# A minibinder against a SpoVG family protein

The starting design is a 94-residue minibinder that lays its β-sheet across a helix and the C-terminal tail of its target, a septation protein of the SpoVG family from Candidatus Pseudoruminococcus.

Target sequence: MTITDIVIETEEVQNAKPQRRLAKARIVIDGSLKINDIQILKNNKRMFVEFPCPQGNSSNPYIIPLNRNIRAYIEREIIGKYLSERKWHNDMS

Starting design: MNIVEVAKAAVAALFKLKVGETKTVTVTYDGRTYTATLSYEEEEDDISSYRVRAEGEVLEVFMYPDDEGYATVAFRQKSGTVESLAVRVEELLQ

Predicted structure:
């Protein structure tokens, strides 16, 4: 499975414990399936993604990876792109 | 020289740094040896931010260890070109 065209939409942090939203993402799987509105979240333990879900119902996503390895792979690819686009101070010297 | 490949060869050394530490290491890539200066610049949200310098070039590196035994590592060049990979944390320790 190949993930491409990962786009990160950085947002201001919402102070909503136990988790906060860091960004949104959209991806293309196998050049054939586009998934929008993936959320990148952080709680006290880890950073993770949530797939798009009905308004107000995050326990029932529209798209569900059916095995843990595929879920983890998608998550790592999205997080990798998010990391590469983080804002931090450049070395100007 | 390919600064991204030099940094990939130094990921284990980056992982072992403490925040604020700067260390010079020797890495080998494509049969050649490079001297690289590694610095751990900051940590936020469990994300480590580093710089790798070699032969007058600089690269930003970001690392996030997950709870499944992997670390996601992103490499960002001054041009804005980026690349990422996942490595097993176990391999970074030895």
């Amino acid at each position: 499975m190949t993930i491409t065209d990962i786009v990160i939409e950085t947002e201001e942090v919402q102070n909503a414990k136990p988790q906060r939203r860091l960004a949104k993402a959209r991806i293309v799987i196998d050049g054939s399936l586009k998934i929008n509105d993936i959320q990148i979240l952080k709680n006290n333990k880890r950073m993770f993604v949530e797939f798009p879900c009905p308004q107000g119902n995050s326990s029932n996503p529209y798209i569900i990876p059916l095995n843990r390895n595929i879920r983890a792979y998608i998550e790592r690819e999205i997080i990798g792109k998010y990391l590469s686009e983080r804002k931090w101070h450049n070395d100007m010297s | 020289m390919n600064i991204v490949e030099v940094a990939k060869a130094a990921v284990a050394a980056l992982f072992k740094l403490k925040v604020g530490e700067t260390k010079t290491v020797t890495v080998t890539y494509d049969g050649r040896t490079y001297t690289a200066t590694l610095s751990y610049e900051e940590e936020e949200d469990d994300i480590s931010s580093y710089r790798v310098r070699a032969e007058g070039e600089v690269l930003e590196v970001f690392m996030y260890p997950d709870d499944e035994g992997y670390a996601t590592v992103a490499f960002r060049q001054k041009s804005g070109t980026v690349e990422s990979l996942a490595v097993r944390v176990e391999e970074l320790l030895q």

Binder residues I47, F62, T72 and A74 gather around target L83 on the helix, while E41, S49, R51, E60 and F62 surround target W88 in the tail. In the binder's loops, D45, D46 and D67 form salt bridges with target R20, K42 and R46, respectively.

All structures and binding outcomes here are computed, with nothing measured. Each trial mutates the template, meaning the best design so far. Residues belong to the binder unless marked as the target's.

## The helix face and the acidic loops

Trial 1 is A12S/E44D/T72I. A12 makes no steady contact, E44 pairs with target R86, and T72 rests on target I79 and L83. The predictions suggest that these mutations may render the binder more potent, and the variant becomes the template. D44 keeps the salt bridge, while I72 adds target R76 to its partners. Isoleucine plausibly suits this hydrophobic patch better than threonine, though its effect is not isolated.

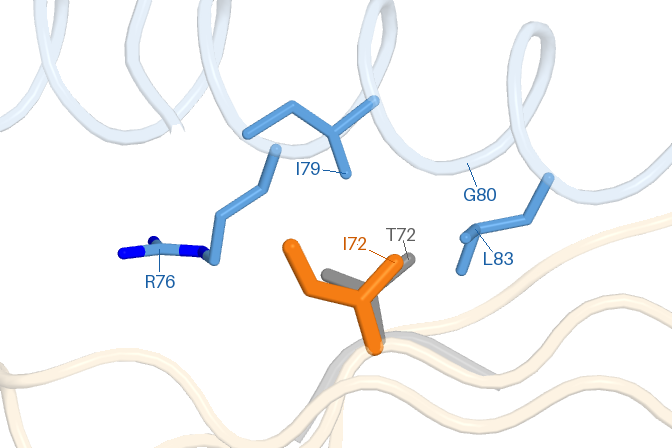
T72I beside target R76, I79 and L83, with the old side chain gray, the new one orange and target residues blue. These views use one predicted model apiece and draw its polar contacts as dashes; the text goes by what most predictions agree on, which may be fewer bonds.

Trial 2 is E43K/E60L/Q77R, where only E60 touches the target, at W88. One would expect this variant to bind more weakly than the template. The binder shifts, L60 only grazes target K87, and I47 loses target M47 and R86. The glutamate may help position the sheet.

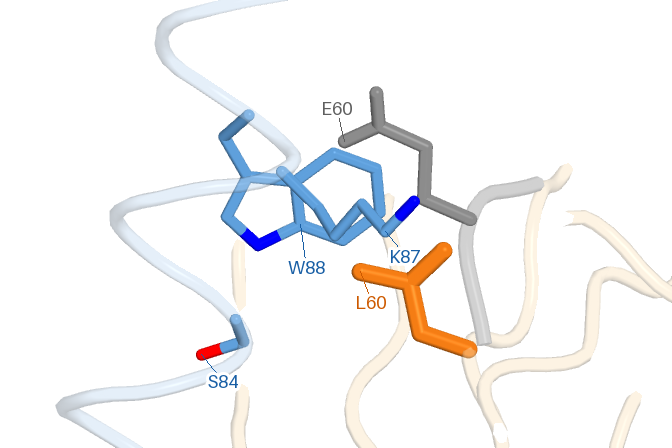
E60L near target S84, K87 and W88, with the old binder laid onto the new pose.

Trial 3, D46E/D67E, lengthens the acids paired with target K42 and R46. Calculations indicate that it strongly disfavors complex formation. No reliable pose emerges, so contacts cannot explain why two changes that preserve charge cost so much.

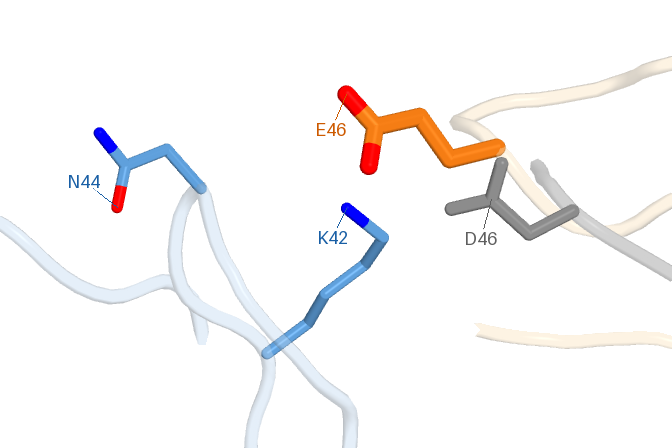
D46E near target K42 and N44.

Trial 4 is E42T/Y70Q/R76I. E42 grazes target H89, Y70 leans on target R76, and the binder's R76 hydrogen-bonds to the backbone of target S84 and R86. After these mutations, the binder is predicted to bind more loosely. In a shifted pose, T42 and Q70 lack steady partners, while I76 lies against target L83 and S84. Isoleucine's side chain cannot donate hydrogen bonds, which may contribute.

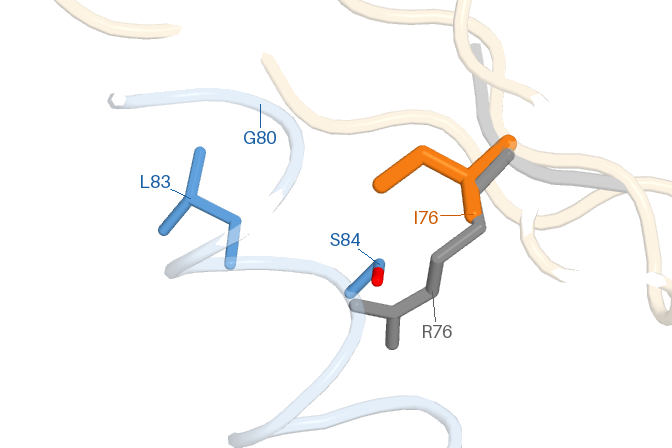
R76I near target G80, L83 and S84, with the old binder laid onto the new pose.

Trial 5 is I47V/R51E/R76Q. I47 contacts target M47, L83 and R86, R51 lies on target W88, and R76 holds the target backbone. If these mutations are applied, predicted binding falls sharply. The binder moves, V47 retains only target L83, and E51 and Q76 disengage. The shorter side chains probably lack the necessary reach.

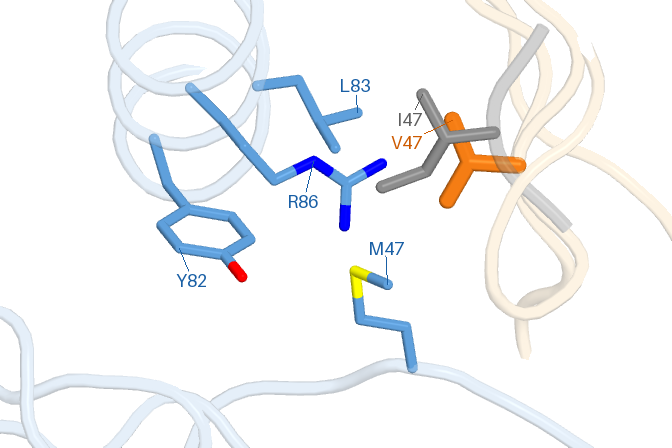
I47V near target M47, L83 and R86.

Trial 6 is D45N/A86R. D45 forms salt bridges with target R20 and K42, and A86 brushes target R76. The computed effect is a large reduction in binding, with no dependable pose. Removing an acid and adding a base, each beside positive target residues, may spoil the charge match.

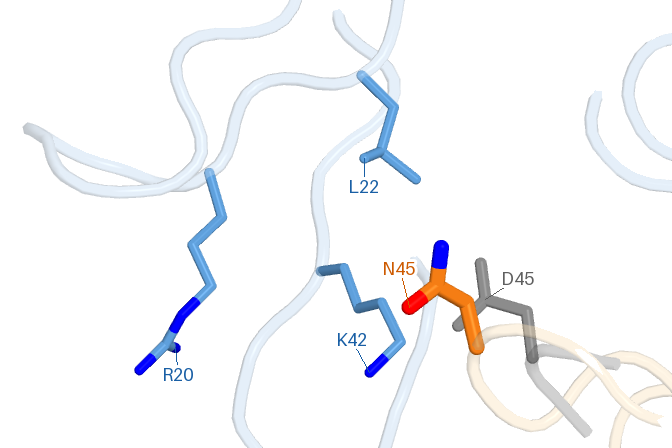
D45N near target R20, L22 and K42.

## The sheet against the target's tail

Trial 7 is D46E/S49M/L85M. D46 pairs with target K42, S49 touches target W88, and L85 has no steady partner. As modelled, these mutations may render the binder more potent, and all are carried forward. E46 keeps its salt bridge, M49 spans target W88 and N90, and E42 gains hydrogen bonds to the backbone of target H89 and N90. Methionine's longer, nonpolar side chain may reseat the tail, since E41, R51 and E60 all release target W88.

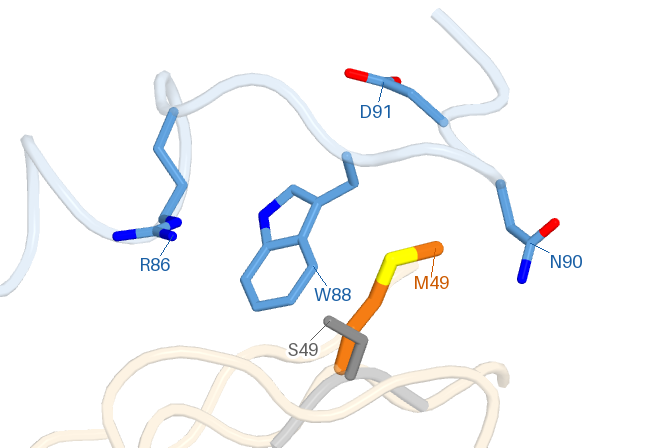
S49M near target R86, W88 and N90.

Trial 8 is E60N/E68D. E60 now bonds to the backbone of target M92, despite the like charge of target D91 nearby, and E68 pairs with target R76. One would expect the variant to bind more weakly. The pose changes, N60 touches target M92 without the hydrogen bond, and D68 loses its salt bridge. Both replacements may be too short.

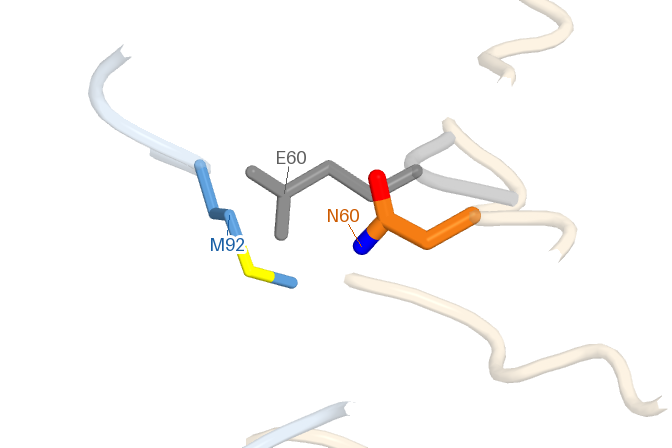
E60N near target M92, with the old binder laid onto the new pose.

Trial 9 is N2D/E60L. N2 has no steady contact, whereas E60 holds target M92. Calculations indicate that the pair strongly disfavors complex formation. L60 merely skims target S84, and in the displaced binder E42 loses its bonds to the tail's backbone. Leucine cannot replace glutamate's hydrogen bond, and that loss may unsettle the tail.

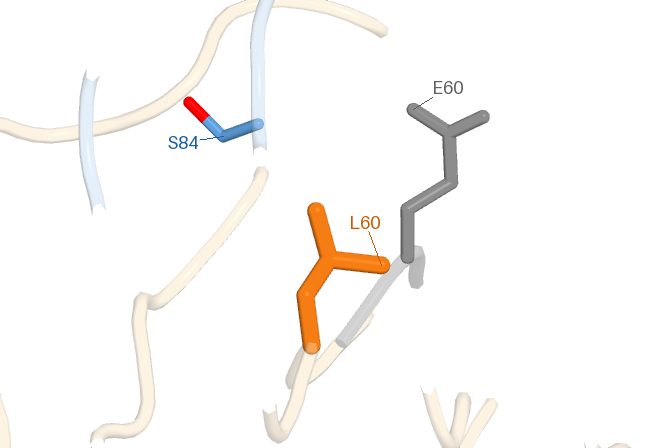
E60L near target S84, with the old binder laid onto the new pose.

Trial 10 is E42Q/I72F. E42 lies against target W88 and bonds to target H89 and N90, while I72 covers target R76, I79 and L83. After these mutations, the binder is predicted to bind far more loosely. Its placement is uncertain, but phenylalanine may crowd the helix, and glutamine may hold the tail poorly.

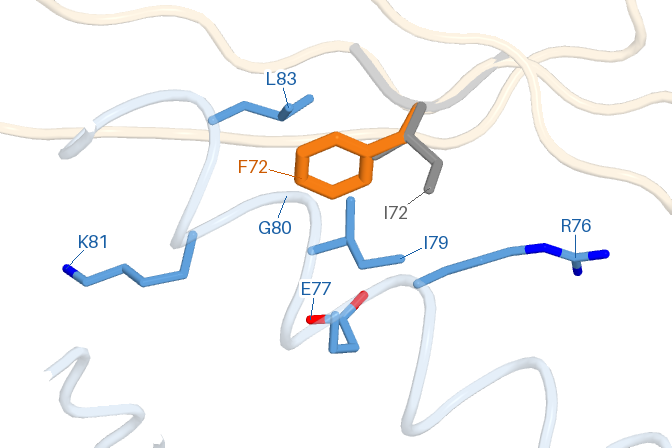
I72F near target R76, I79 and L83, with the variant laid onto the earlier design's pose.

Trial 11 is E42K/E60Q/F62Y. Both glutamates hold the tail, and F62 sits against target L83, S84 and W88. If these mutations are applied, predicted binding goes down. The binder shifts, leaving K42 scarcely touching target H89. Q60 meets target W88 and H89, while Y62 meets target R86 and bonds to the backbone of target K87. These contacts apparently fail to replace those lost.

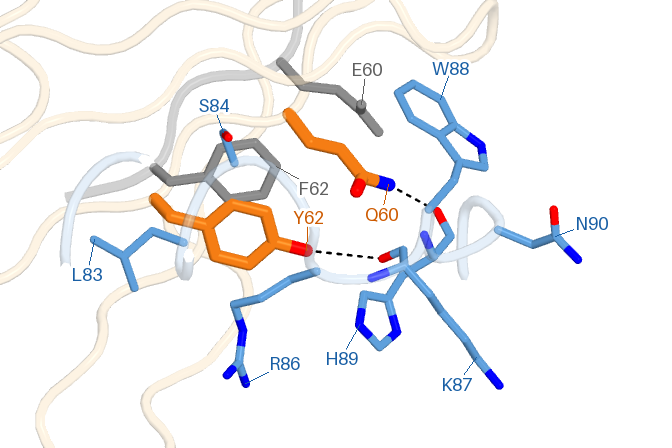
F62Y and E60Q near target L83, R86, K87, W88 and H89.

Trial 12 is E42I/F62N/R76S. E42 holds the tail, F62 bridges helix and tail, and R76 bonds to target S84 and pairs with target D91. The computed effect on binding is a reduction. I42 keeps only target W88, N62 hydrogen-bonds to target L83 and W88, and S76 keeps only target S84. The new polar contacts may not repay the lost aromatic surface and tail bonds.

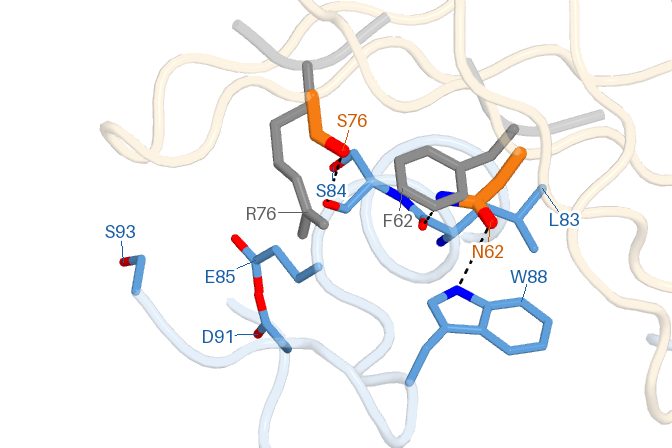
F62N and R76S near target L83, S84, W88 and D91.

Trial 13, E42Y/D66Y, replaces one acid bonded to the tail and another paired with target R76. The predictions suggest that it may render the binder much less potent. No clear pose forms, perhaps because bulky, neutral rings cannot stand in for the carboxylates.

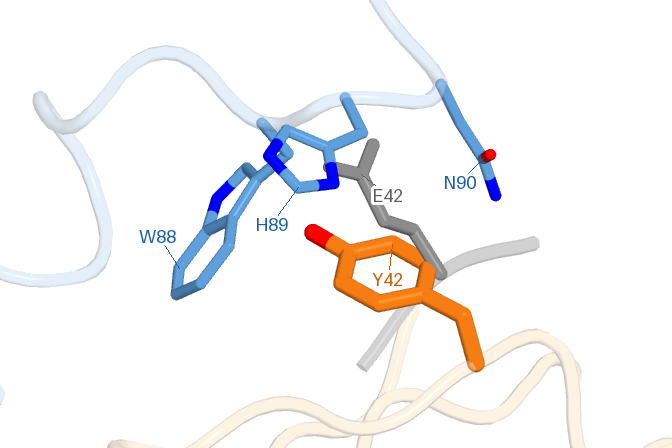
E42Y near target W88, H89 and N90.

## The helix–tail junction and its surroundings

Trial 14 is R51K/E68M/A74T. R51 bonds to the backbone of target N90, E68 pairs with target R76, and A74 lightly touches the helix. One would expect this variant to bind much more weakly. K51 keeps its bond and T74 gains one to target G80, but M68 disengages, and D66 and D67 also lose salt bridges. That lost charge pairing is a plausible cause.

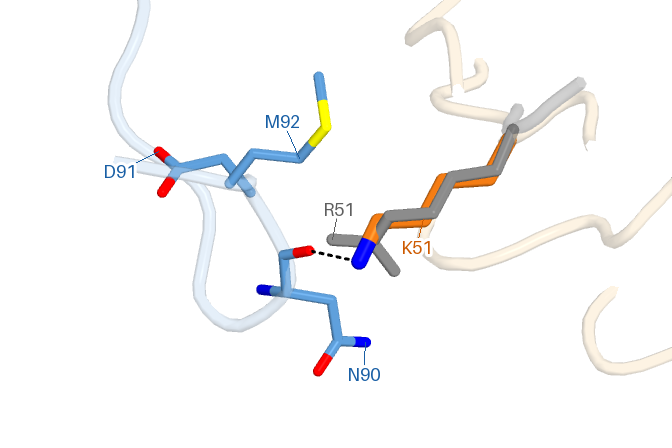
R51K near target N90, D91 and M92.

Trial 15 is M49T/V58I/F62H. M49 and F62 both contact target W88, and V58 touches target M92. Calculations indicate that these mutations strongly disfavor complex formation. In an altered pose, T49 has no partner, I58 meets target W88, and H62 lies on target L83 and R86. E42 loses its backbone bonds, suggesting that the larger nonpolar side chains help seat the tail.

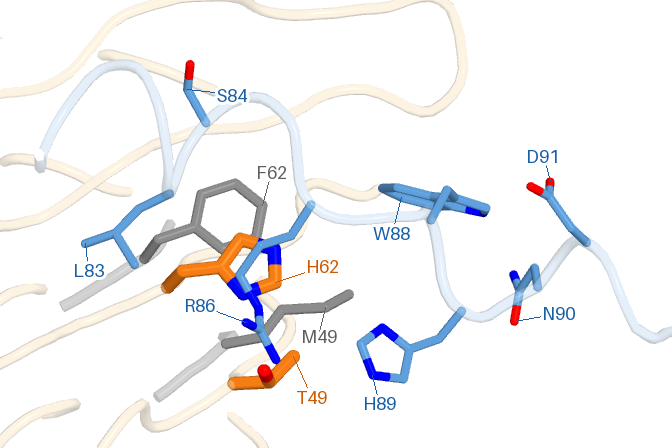
F62H and M49T near target L83, R86, W88 and N90.

Trial 16 is R76K/Q77R. R76 engages target S84 and D91, while Q77 has no steady contact. After these mutations, the binder is predicted to bind tighter and becomes the template. K76 gives up the salt bridge but keeps the backbone bond to target S84 and nestles against it. R77 just reaches target M92. E60 no longer lies close to target D91, so reduced repulsion may contribute.

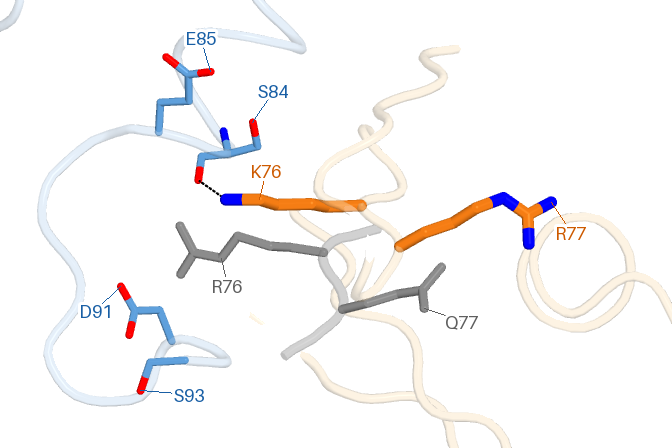
R76K and Q77R near target S84, E85 and D91.

Trial 17 is F15Y/D67E. F15 has no steady contact, and D67 shares a backbone-to-backbone hydrogen bond with target K45. If these mutations are applied, predicted binding stays about flat, and the template is retained. Y15 remains unengaged and E67 makes the same bond, presumably because it depends little on side-chain length.

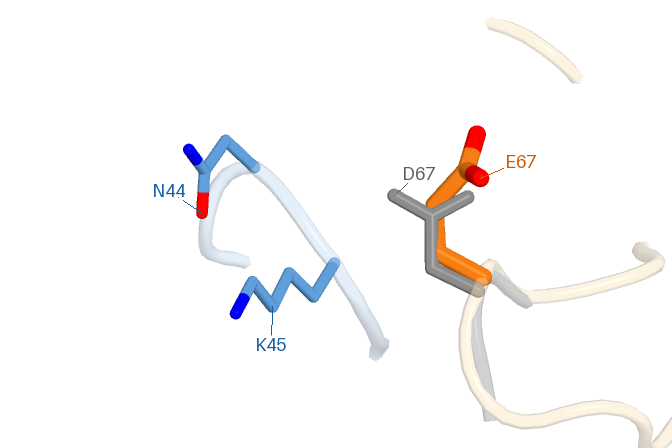
D67E near target N44 and K45.

Trial 18 is E42Q/A74V. E42 bonds to target H89 and N90, and A74 rests on target G80. The computed effect is a large reduction in binding. V74 adds contact with target L83, but Q42 only touches target W88. The amide is probably a poorer hydrogen-bond acceptor here, although valine's bulk may also matter.

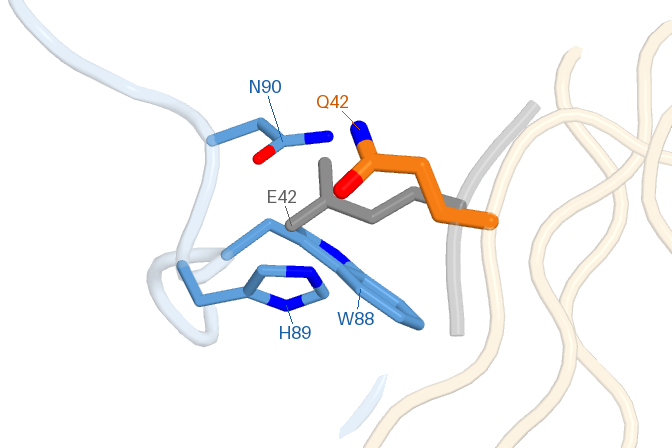
E42Q near target W88, H89 and N90.

## The whole interface

The best design comes from trial 16 and carries A12S/E44D/D46E/S49M/T72I/R76K/Q77R/L85M. It is predicted to bind far better than the starting design, through a confidently modelled interface.

Final design: MNIVEVAKAAVSALFKLKVGETKTVTVTYDGRTYTATLSYEEEDDEISMYRVRAEGEVLEVFMYPDDEGYAIVAFKRKSGTVESMAVRVEELLQ

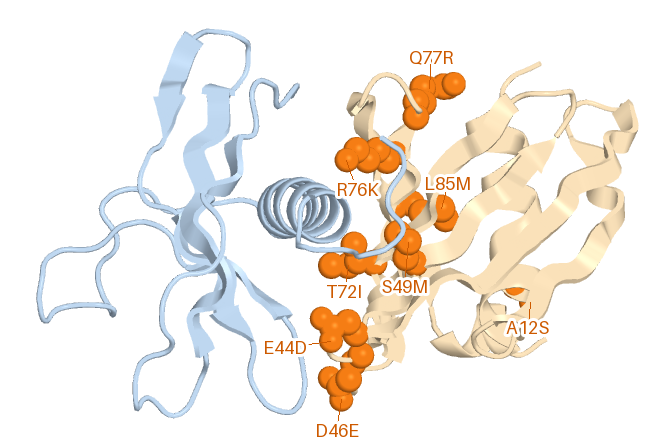
The final complex, with the target pale blue, the binder pale orange and side chains that differ from the start as orange spheres.

The predictions favor a nonpolar center, with I47, M49, F62 and I72 covering target I79, L83 and W88, and Y64 reaching target M47. Around it, they favor side chains that hydrogen-bond to the target backbone: glutamates at 42 and 60 and basic residues at 51 and 76. At the rim, they favor acids at 44, 45, 46 and 68, facing target R86, R20, K42 and R46.

They disfavor replacing E42, E60 or F62, shrinking I47 or M49, enlarging I72 or A74, and neutralizing the rim. Because every trial combines mutations, each of these preferences is an inference, best supported at E42 and E60, where every replacement accompanies weaker predicted binding.